Point mutations in a minibinder against dihydroneopterin aldolase

The target was dihydroneopterin aldolase from Metallibacterium: MSDLIYIDALELHCVIGVHAHERLIPRSVLCDVQLACDTRAAAASDRLEHTLDYDAIAQRLRALAASLQPALLETLAERMSDVLQSEFGACWLYLRLDKPGAVPGTRGVGIIIERGLRCPDRTA

The starting binder was: GLPPEERYPNYTEREIIIAVKVEGFLEENGDRALKIIEKEYKEASAEDKKDIALIIRIMKEILQ

Structure prediction before any mutation:
């Protein structure tokens, strides 16, 4: 399956980090999501239940980030991937989490994870 | 006790959220709390210093 549904630059507000001040004040984390989805069924039926609901996904990921208060981006990313797979049925996903300006002299630092298996393209 | 918005009637919503977290941090760390945060202030980036300065102000107001 080669089709992707995506969310770019989802802004999360979360407590994240190991330093004492990081535990006390939420910060912005930017999230990019790509999810494998066969879009042809949804296109044929024109029904939302035949595709991945990115409004619901965005709301759920924001809620998770607001409540989890993790020390590490790795923890947040893993919990987000679990939610996407178990609650939304994502077979393959890409997540990028970015802390803008967290290191002086950078635009941001972060993590990228991939989980699951993408379906191969159909043979001609 | 009182709801946080009644404990801090002149704080913004953001400041109240921070103040509640600072209360817990003070309970956990006692007299060391301010020293910990002041040390982090010295080592922080310019962007982070603004947030840490806010934490320090709120902490000092709570400790009065």
């Amino acid at each position: 399956m080669s089709d992707l549904i995506y969310i770019d630059a989802l802004e999360l507000h979360c407590v994240i980090g190991v330093h004492a001040h990081e535990r006390l004040i939420p910060r912005s984390v930017l999230c990019d999501v790509q999810l494998a989805c066969d879009t042809r069924a949804a296109a044929a039926s024109d029904r939302l239940e035949h595709t991945l609901d990115y409004d619901a996904i965005a709301q759920r990921l924001r809620a998770l980030a607001a409540s989890l208060q993790p020390a590490l981006l790795e923890t947040l990313a893993e919990r987000m991937s679990d939610v996407l797979q178990s609650e939304f049925g994502a077979c393959w996903l890409y997540l990028r989490l970015d802390k803008p300006g967290a290191v002086p002299g950078t635009r941001g630092v972060g993590i990228i994870i991939e989980r699951g298996l993408r379906c191969p393209d159909r043979t001609a | 006790g009182l709801p946080p918005e009644e404990r801090y009637p002149n704080y913004t919503e953001r400041e109240i959220i921070i103040a509640v977290k600072v209360e817990g941090f003070l309970e956990e760390n006692g007299d060391r709390a301010l020293k910990i945060i002041e040390k982090e202030y010295k080592e922080a980036s310019a962007e982070d210093k603004k947030d840490i300065a806010l934490i320090i102000r709120i902490m000092k107001e709570i400790l009065q």

No affinity measurements underlie these results; the structures and outcomes are all computed predictions.

Round 1 changed binder Ile18 to Lys, at a first-helix position that rested against target Ile25. The mutation was expected to make little difference, and the starting design remained the reference. Lysine also touched Ile25, probably because its hydrocarbon stem could stand in for isoleucine.

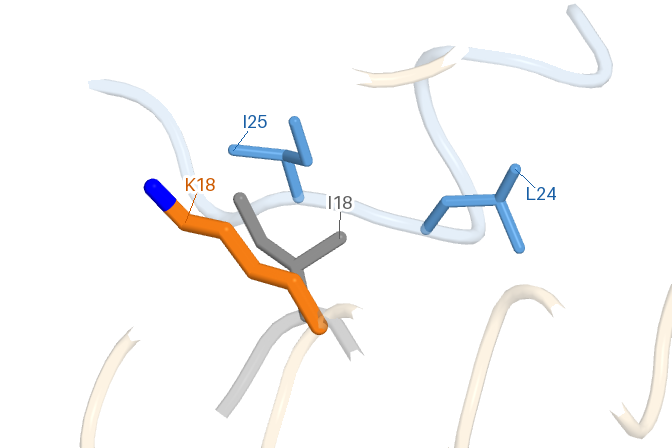
Ile18 to Lys, with the old side chain in gray, the new one in orange, and target Leu24 and Ile25 in blue. Dashes in these pictures mark polar contacts in a single prediction; the description keeps to bonds found in a majority of the models.

Round 2 changed Phe25 to Met in the same binder helix, where the ring lay against target Ala20 and Leu24. Neither help nor harm was expected. Methionine kept only the Leu24 contact, suggesting that a long, flexible nonpolar chain covered enough of this patch.

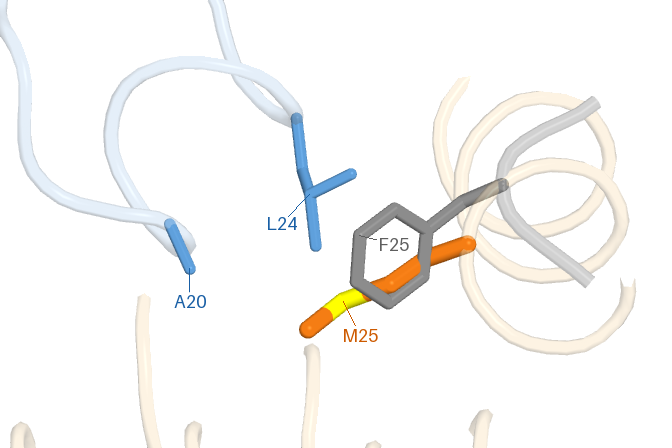
Phe25 to Met, with target Ala20 and Leu24.

In round 3, binder Phe25 to Tyr added a hydroxyl to the ring facing target Ala20 and Leu24. Predicted binding stayed about level. Both contacts persisted, so the hydroxyl appeared to be accommodated without contributing much.

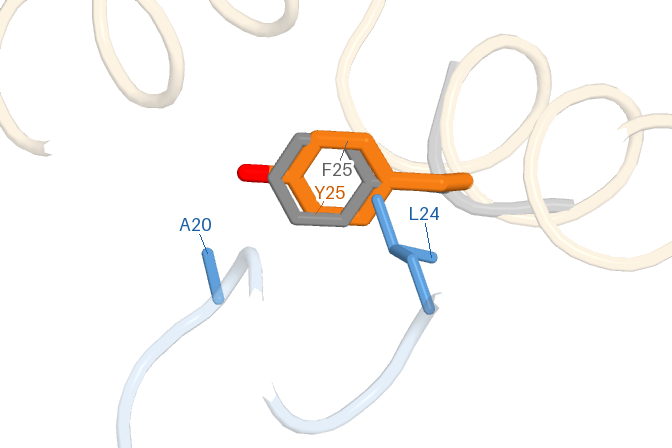
Phe25 to Tyr, beside target Ala20 and Leu24.

Round 4, Ile37 to Gly, removed a side chain in the binder's second helix that touched target Ala20 and His21. The expected effect was negligible. Glycine had no stable contact with the target, and the contacts did not explain why this loss was tolerated.

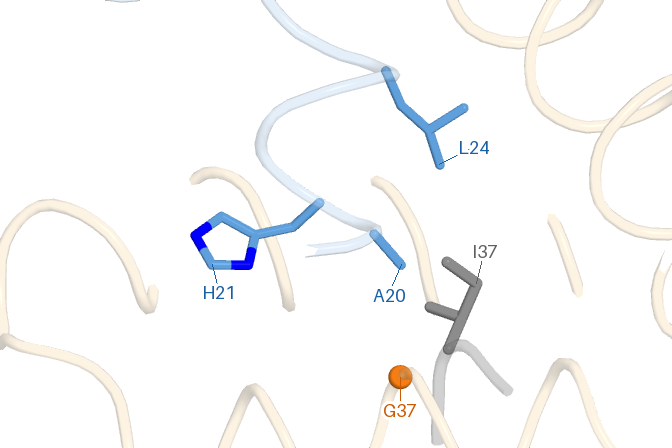
Ile37 to Gly, with target Ala20, His21 and Leu24.

Round 5 changed Glu40 to Val in the binder's second helix. The glutamate lay against target His19 and Ala20 and hydrogen-bonded to the backbone of Ala20 and His21 and to the His21 side chain. The mutation was expected to hurt severely. The variant could not be placed reliably on the target, plausibly because valine's side chain cannot form those hydrogen bonds.

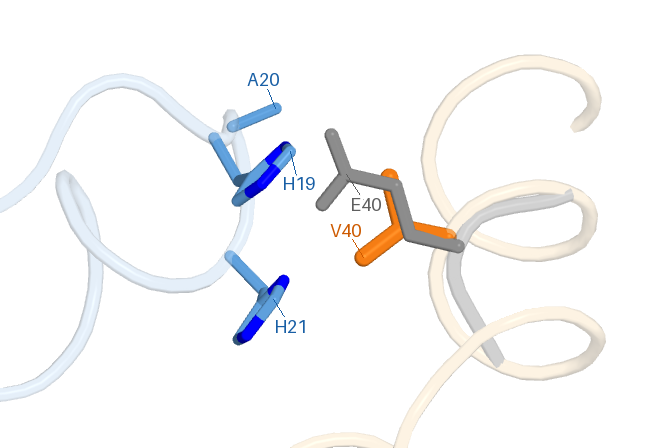
Glu40 to Val, with the variant overlaid on the reference pose beside target His19, Ala20 and His21.

Round 6 changed Asp51 to Asn, where the binder's third helix met target Ile25. The prediction was essentially unchanged. Asparagine, similar in shape but neutral, kept the contact, suggesting that the negative charge was dispensable.

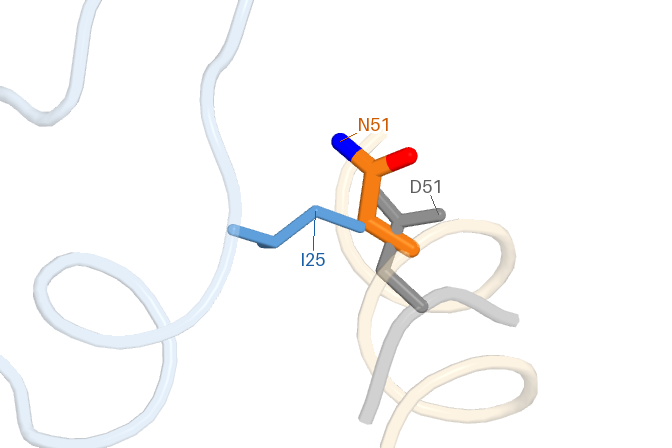
Asp51 to Asn, next to target Ile25.

Round 7, binder Ile18 to Val, shortened a side chain that touched target Ile25. This was expected to help, and the variant became the reference. Valine retained the contact, while binder Arg14 now reached target Ile25 and binder Ile17 met target Pro26. The smaller residue may have let the first helix settle more closely along this target loop.

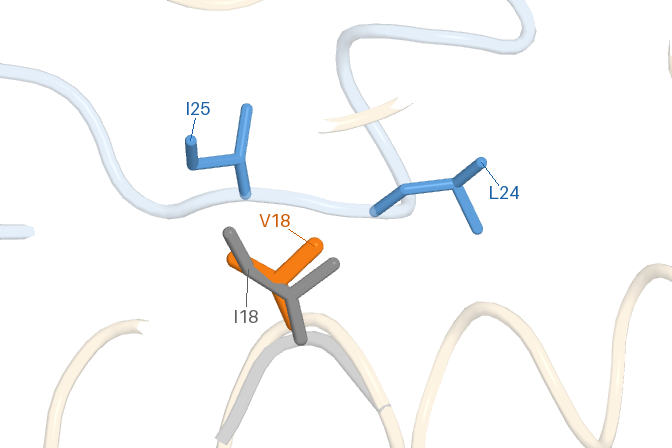
Ile18 to Val, with target Leu24 and Ile25.

Round 8 changed binder Phe25 to Leu, replacing the ring against target Ala20 and Leu24. Relative to the new reference, the mutation was expected to hurt. Leucine only grazed those residues, the contacts of binder Arg14 and Ile17 disappeared, and binder Lys21 lost a hydrogen bond to target Gln69. Leucine may have lacked the reach of methionine or a ring, although Met and Tyr had been tested on the starting design.

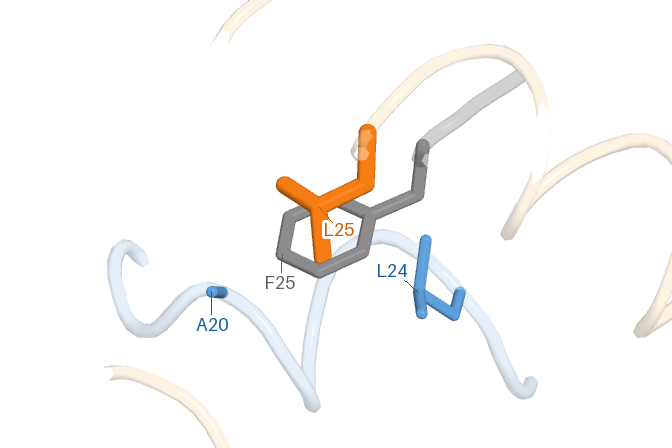
Phe25 to Leu, facing target Ala20 and Leu24.

In round 9, binder Asp51 to Ile altered a neighbor of target Ile25. It was expected to hurt considerably. Isoleucine kept that contact and binder Glu40 gained packing against target His21, but the same interactions of binder Arg14, Ile17 and Lys21 were lost as in round 8. Since asparagine had been tolerated, the branched, nonpolar side chain was a likelier cause than the missing charge.

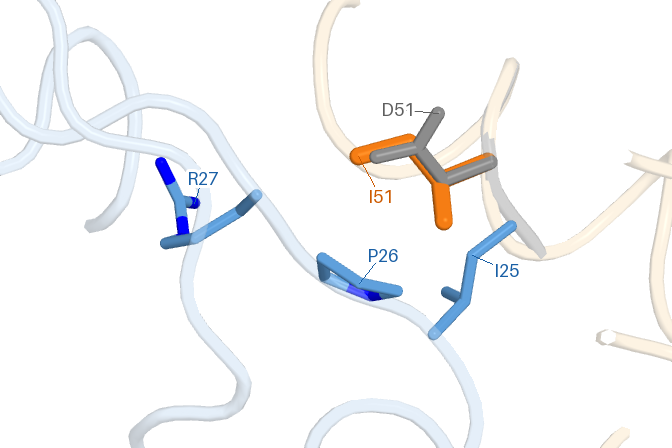
Asp51 to Ile, with target Ile25, Pro26 and Arg27.

Round 10 changed Ser45 to Tyr in a binder loop, where serine touched target Pro104 and hydrogen-bonded to the backbone of target Gly101. No clear effect was expected. Tyrosine stayed against Pro104, but the hydrogen bond was lost, as was a salt bridge from binder Asp48 to target Arg27. Packing of the ring against proline may have offset these losses.

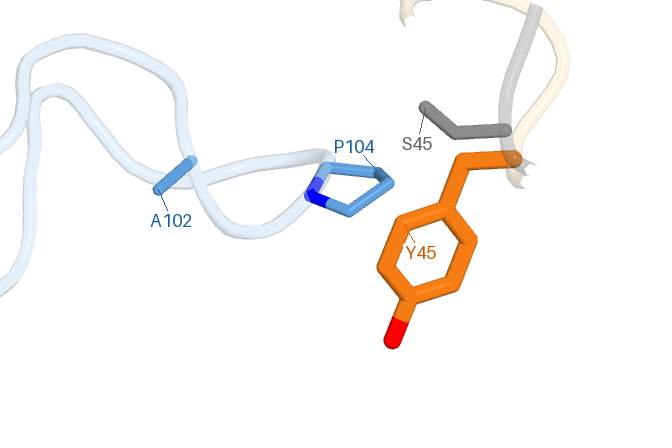
Ser45 to Tyr, with the old binder overlaid on the new pose near target Ala102 and Pro104.

Round 11 changed Ile55 to Val in the binder's third helix, opposite target His21, Leu24 and Ile25. The variant was expected to bind about as well as the reference. Valine gave up only His21, and binder Leu54 gained a contact with target Ile25, which may have compensated.

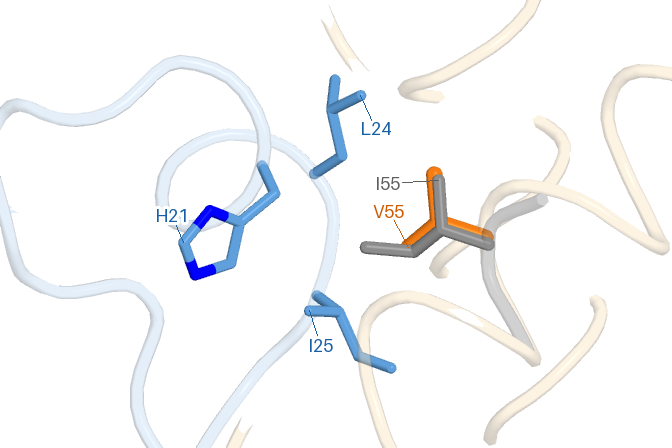
Ile55 to Val, with target His21, Leu24 and Ile25.

Round 12 changed Arg14 to Thr, replacing a long side chain that reached from the binder's first helix to target Ile25. This was expected neither to help nor to hurt. Threonine made no lasting target contact, suggesting that the arginine contact mattered little by itself.

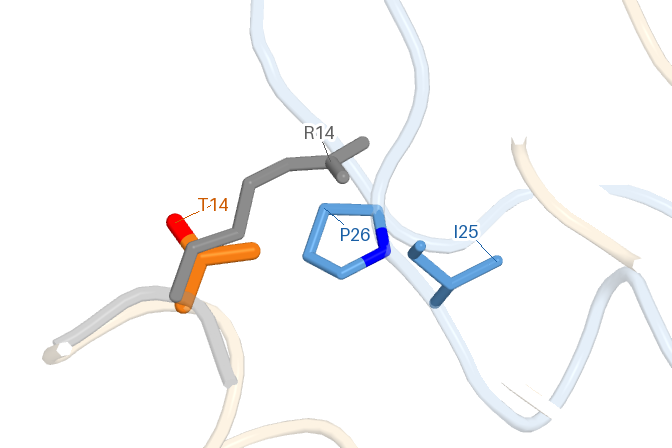
Arg14 to Thr, near target Ile25 and Pro26.

Round 13 changed binder Ile37 to Ser; in the current reference, this isoleucine touched target Ala20, His21 and Leu24. The mutation was expected to hurt greatly. Serine held no stable contact, and binder Arg14 and Ile17 lost theirs. Lost nonpolar packing alone could not explain this, given the neutral glycine result. The position may have mattered more once binder Val18 was present.

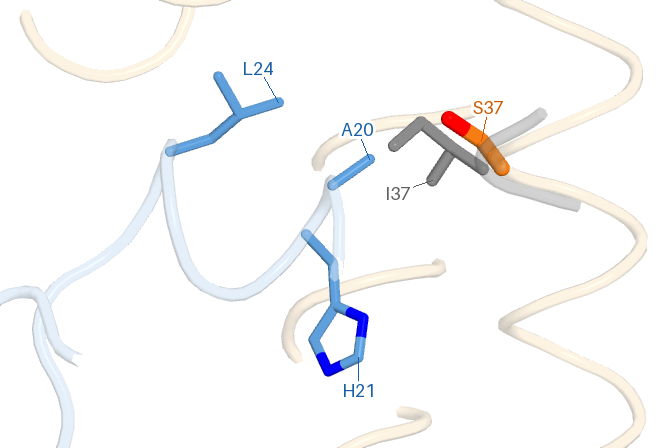
Ile37 to Ser, beside target Ala20, His21 and Leu24.

In round 14, Ile52 to His replaced a residue of the binder's third helix that leaned on target His21. Predicted binding was badly hurt. The new histidine touched His21 and even hydrogen-bonded to it, but binder Asp48 lost its salt bridge to target Arg27. Because that bridge had been lost harmlessly in round 10, a poor fit of the polar ring seemed the likelier cause.

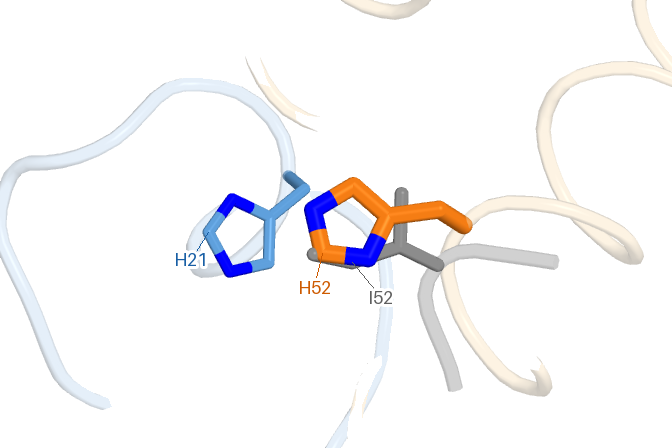
Ile52 to His, next to target His21.

Round 15, binder Ile37 to Val, trimmed a methyl group from the side chain facing target Ala20, His21 and Leu24. It was expected to hurt. Valine merely brushed Leu24, suggesting that this reference, unlike the starting design, relied on the full reach of isoleucine.

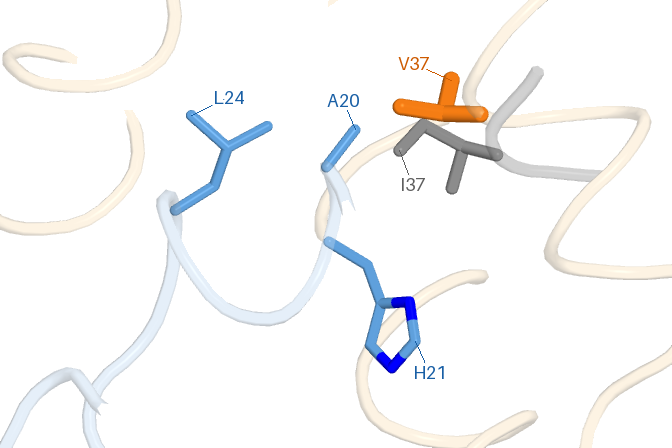
Ile37 to Val, with target Ala20, His21 and Leu24.

Round 16 changed Lys21 to Gln in the binder's first helix. Lysine lay against target Val15 and Leu24 and hydrogen-bonded to target Gln69. The change was expected to hurt substantially. Glutamine kept the Leu24 and Gln69 interactions and added a hydrogen bond to the backbone of target Arg23, but lost Val15. Binder Ile37 also parted from target His21, and binder Ser45 from target Gly101 and Pro104. The shorter side chain may have made its bonds at the cost of shifting the binder.

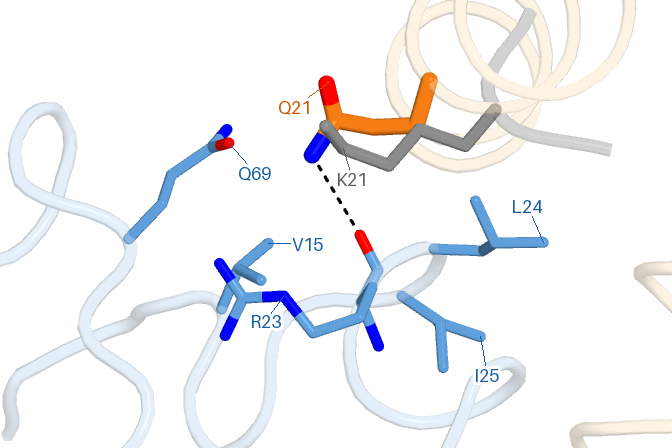
Lys21 to Gln, among target Val15, Arg23, Leu24, Ile25 and Gln69.

Round 17, binder Lys21 to Ala, removed most of the side chain that met target Val15, Leu24 and Gln69. This was expected to hurt, though less than glutamine. Alanine retained only Leu24. Both results suggested that lysine's length, and perhaps its charge, suited the site.

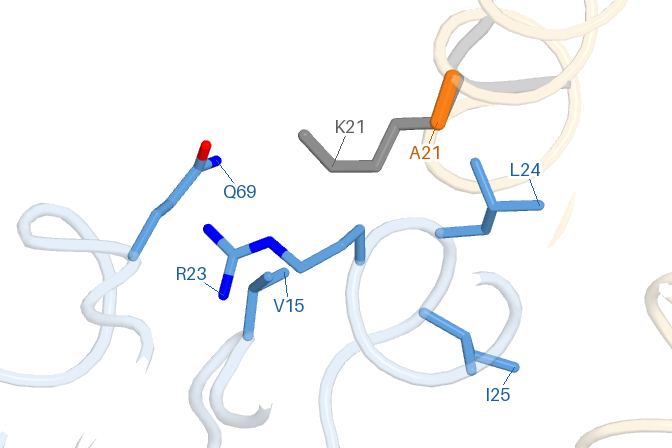
Lys21 to Ala, with target Val15, Arg23, Leu24, Ile25 and Gln69.

Round 18 changed binder Glu40 to Leu, replacing the residue that touched target His19 and Ala20 and hydrogen-bonded to Ala20 and His21. The expected harm was large. As with valine, no dependable bound arrangement emerged. A longer nonpolar chain apparently could not replace the carboxylate, which is well suited to accepting hydrogen bonds from exposed backbone amides at the start of a target helix.

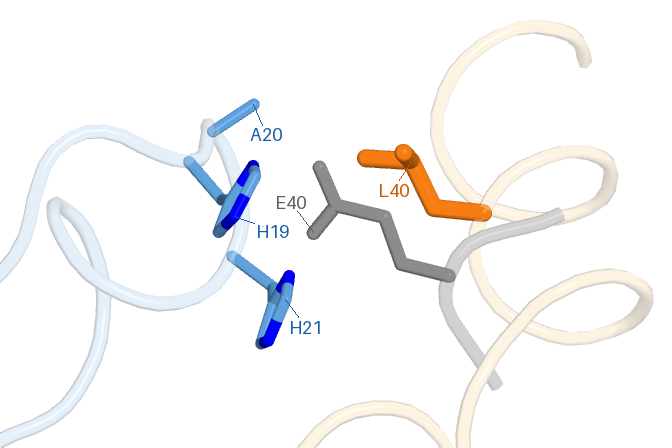
Glu40 to Leu, with target His19, Ala20 and His21.

Round 19 changed Glu47 to Tyr in the binder's third helix, where glutamate had only marginal contact with target Pro100 and Gly101. The mutation was expected to help, and the variant became the reference. Tyrosine rested against Gly101, probably because glycine leaves its backbone open to a flat ring.

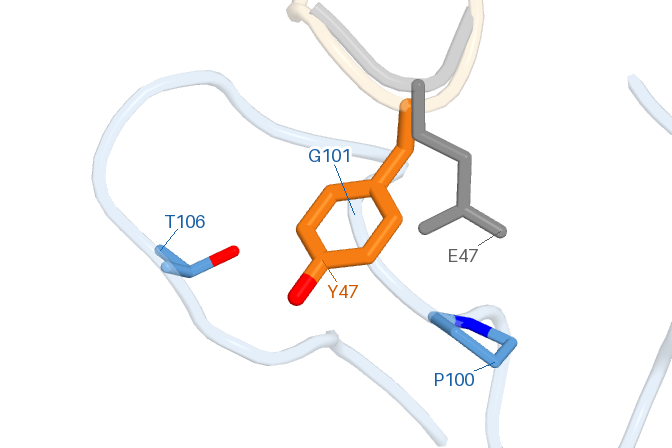
Glu47 to Tyr, near target Pro100, Gly101 and Thr106.

The best design combined Ile18 to Val with Glu47 to Tyr. It had a confidently modelled interface and was predicted to bind far better than the start. Its sequence was: GLPPEERYPNYTEREIIVAVKVEGFLEENGDRALKIIEKEYKEASAYDKKDIALIIRIMKEILQ

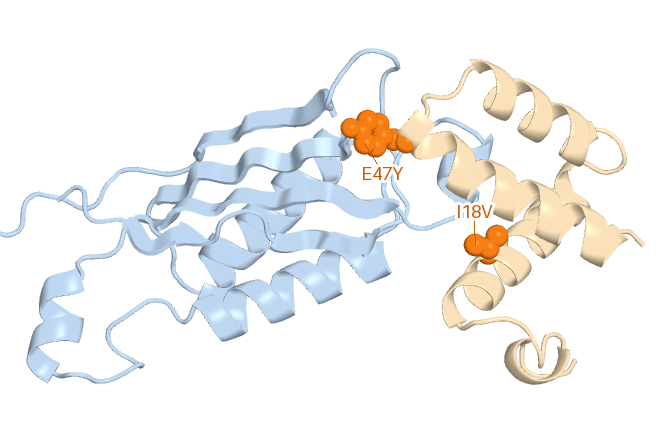
The final complex, with the target in pale blue, the binder in pale orange, and the changed side chains, Val18 and Tyr47, as orange spheres.

Overall, the predictions favored a binder that paired a polar anchor with closely fitted packing along the target from His19 to Pro26. Binder Glu40 supplied the anchor through hydrogen bonds to target Ala20 and His21, while the long Lys21 side chain spanned target Val15, Leu24 and Gln69. Around them, the preferred binder residues were a compact valine at 18, an aromatic or long nonpolar side chain at 25, isoleucine at 37 and 52, and a small polar residue at 51. Tyrosine at 47 extended the packing to target Gly101, and binder positions 14, 45 and 55 tolerated the single replacement tried at each. The predictions disfavored nonpolar residues at binder position 40, shorter ones at 21, leucine at 25, isoleucine at 51, histidine at 52 and, with Val18 present, smaller residues at 37. An added hydrogen bond did not rescue the mutations at 21 or 52, where preserving the fit of the whole interface appeared to matter more.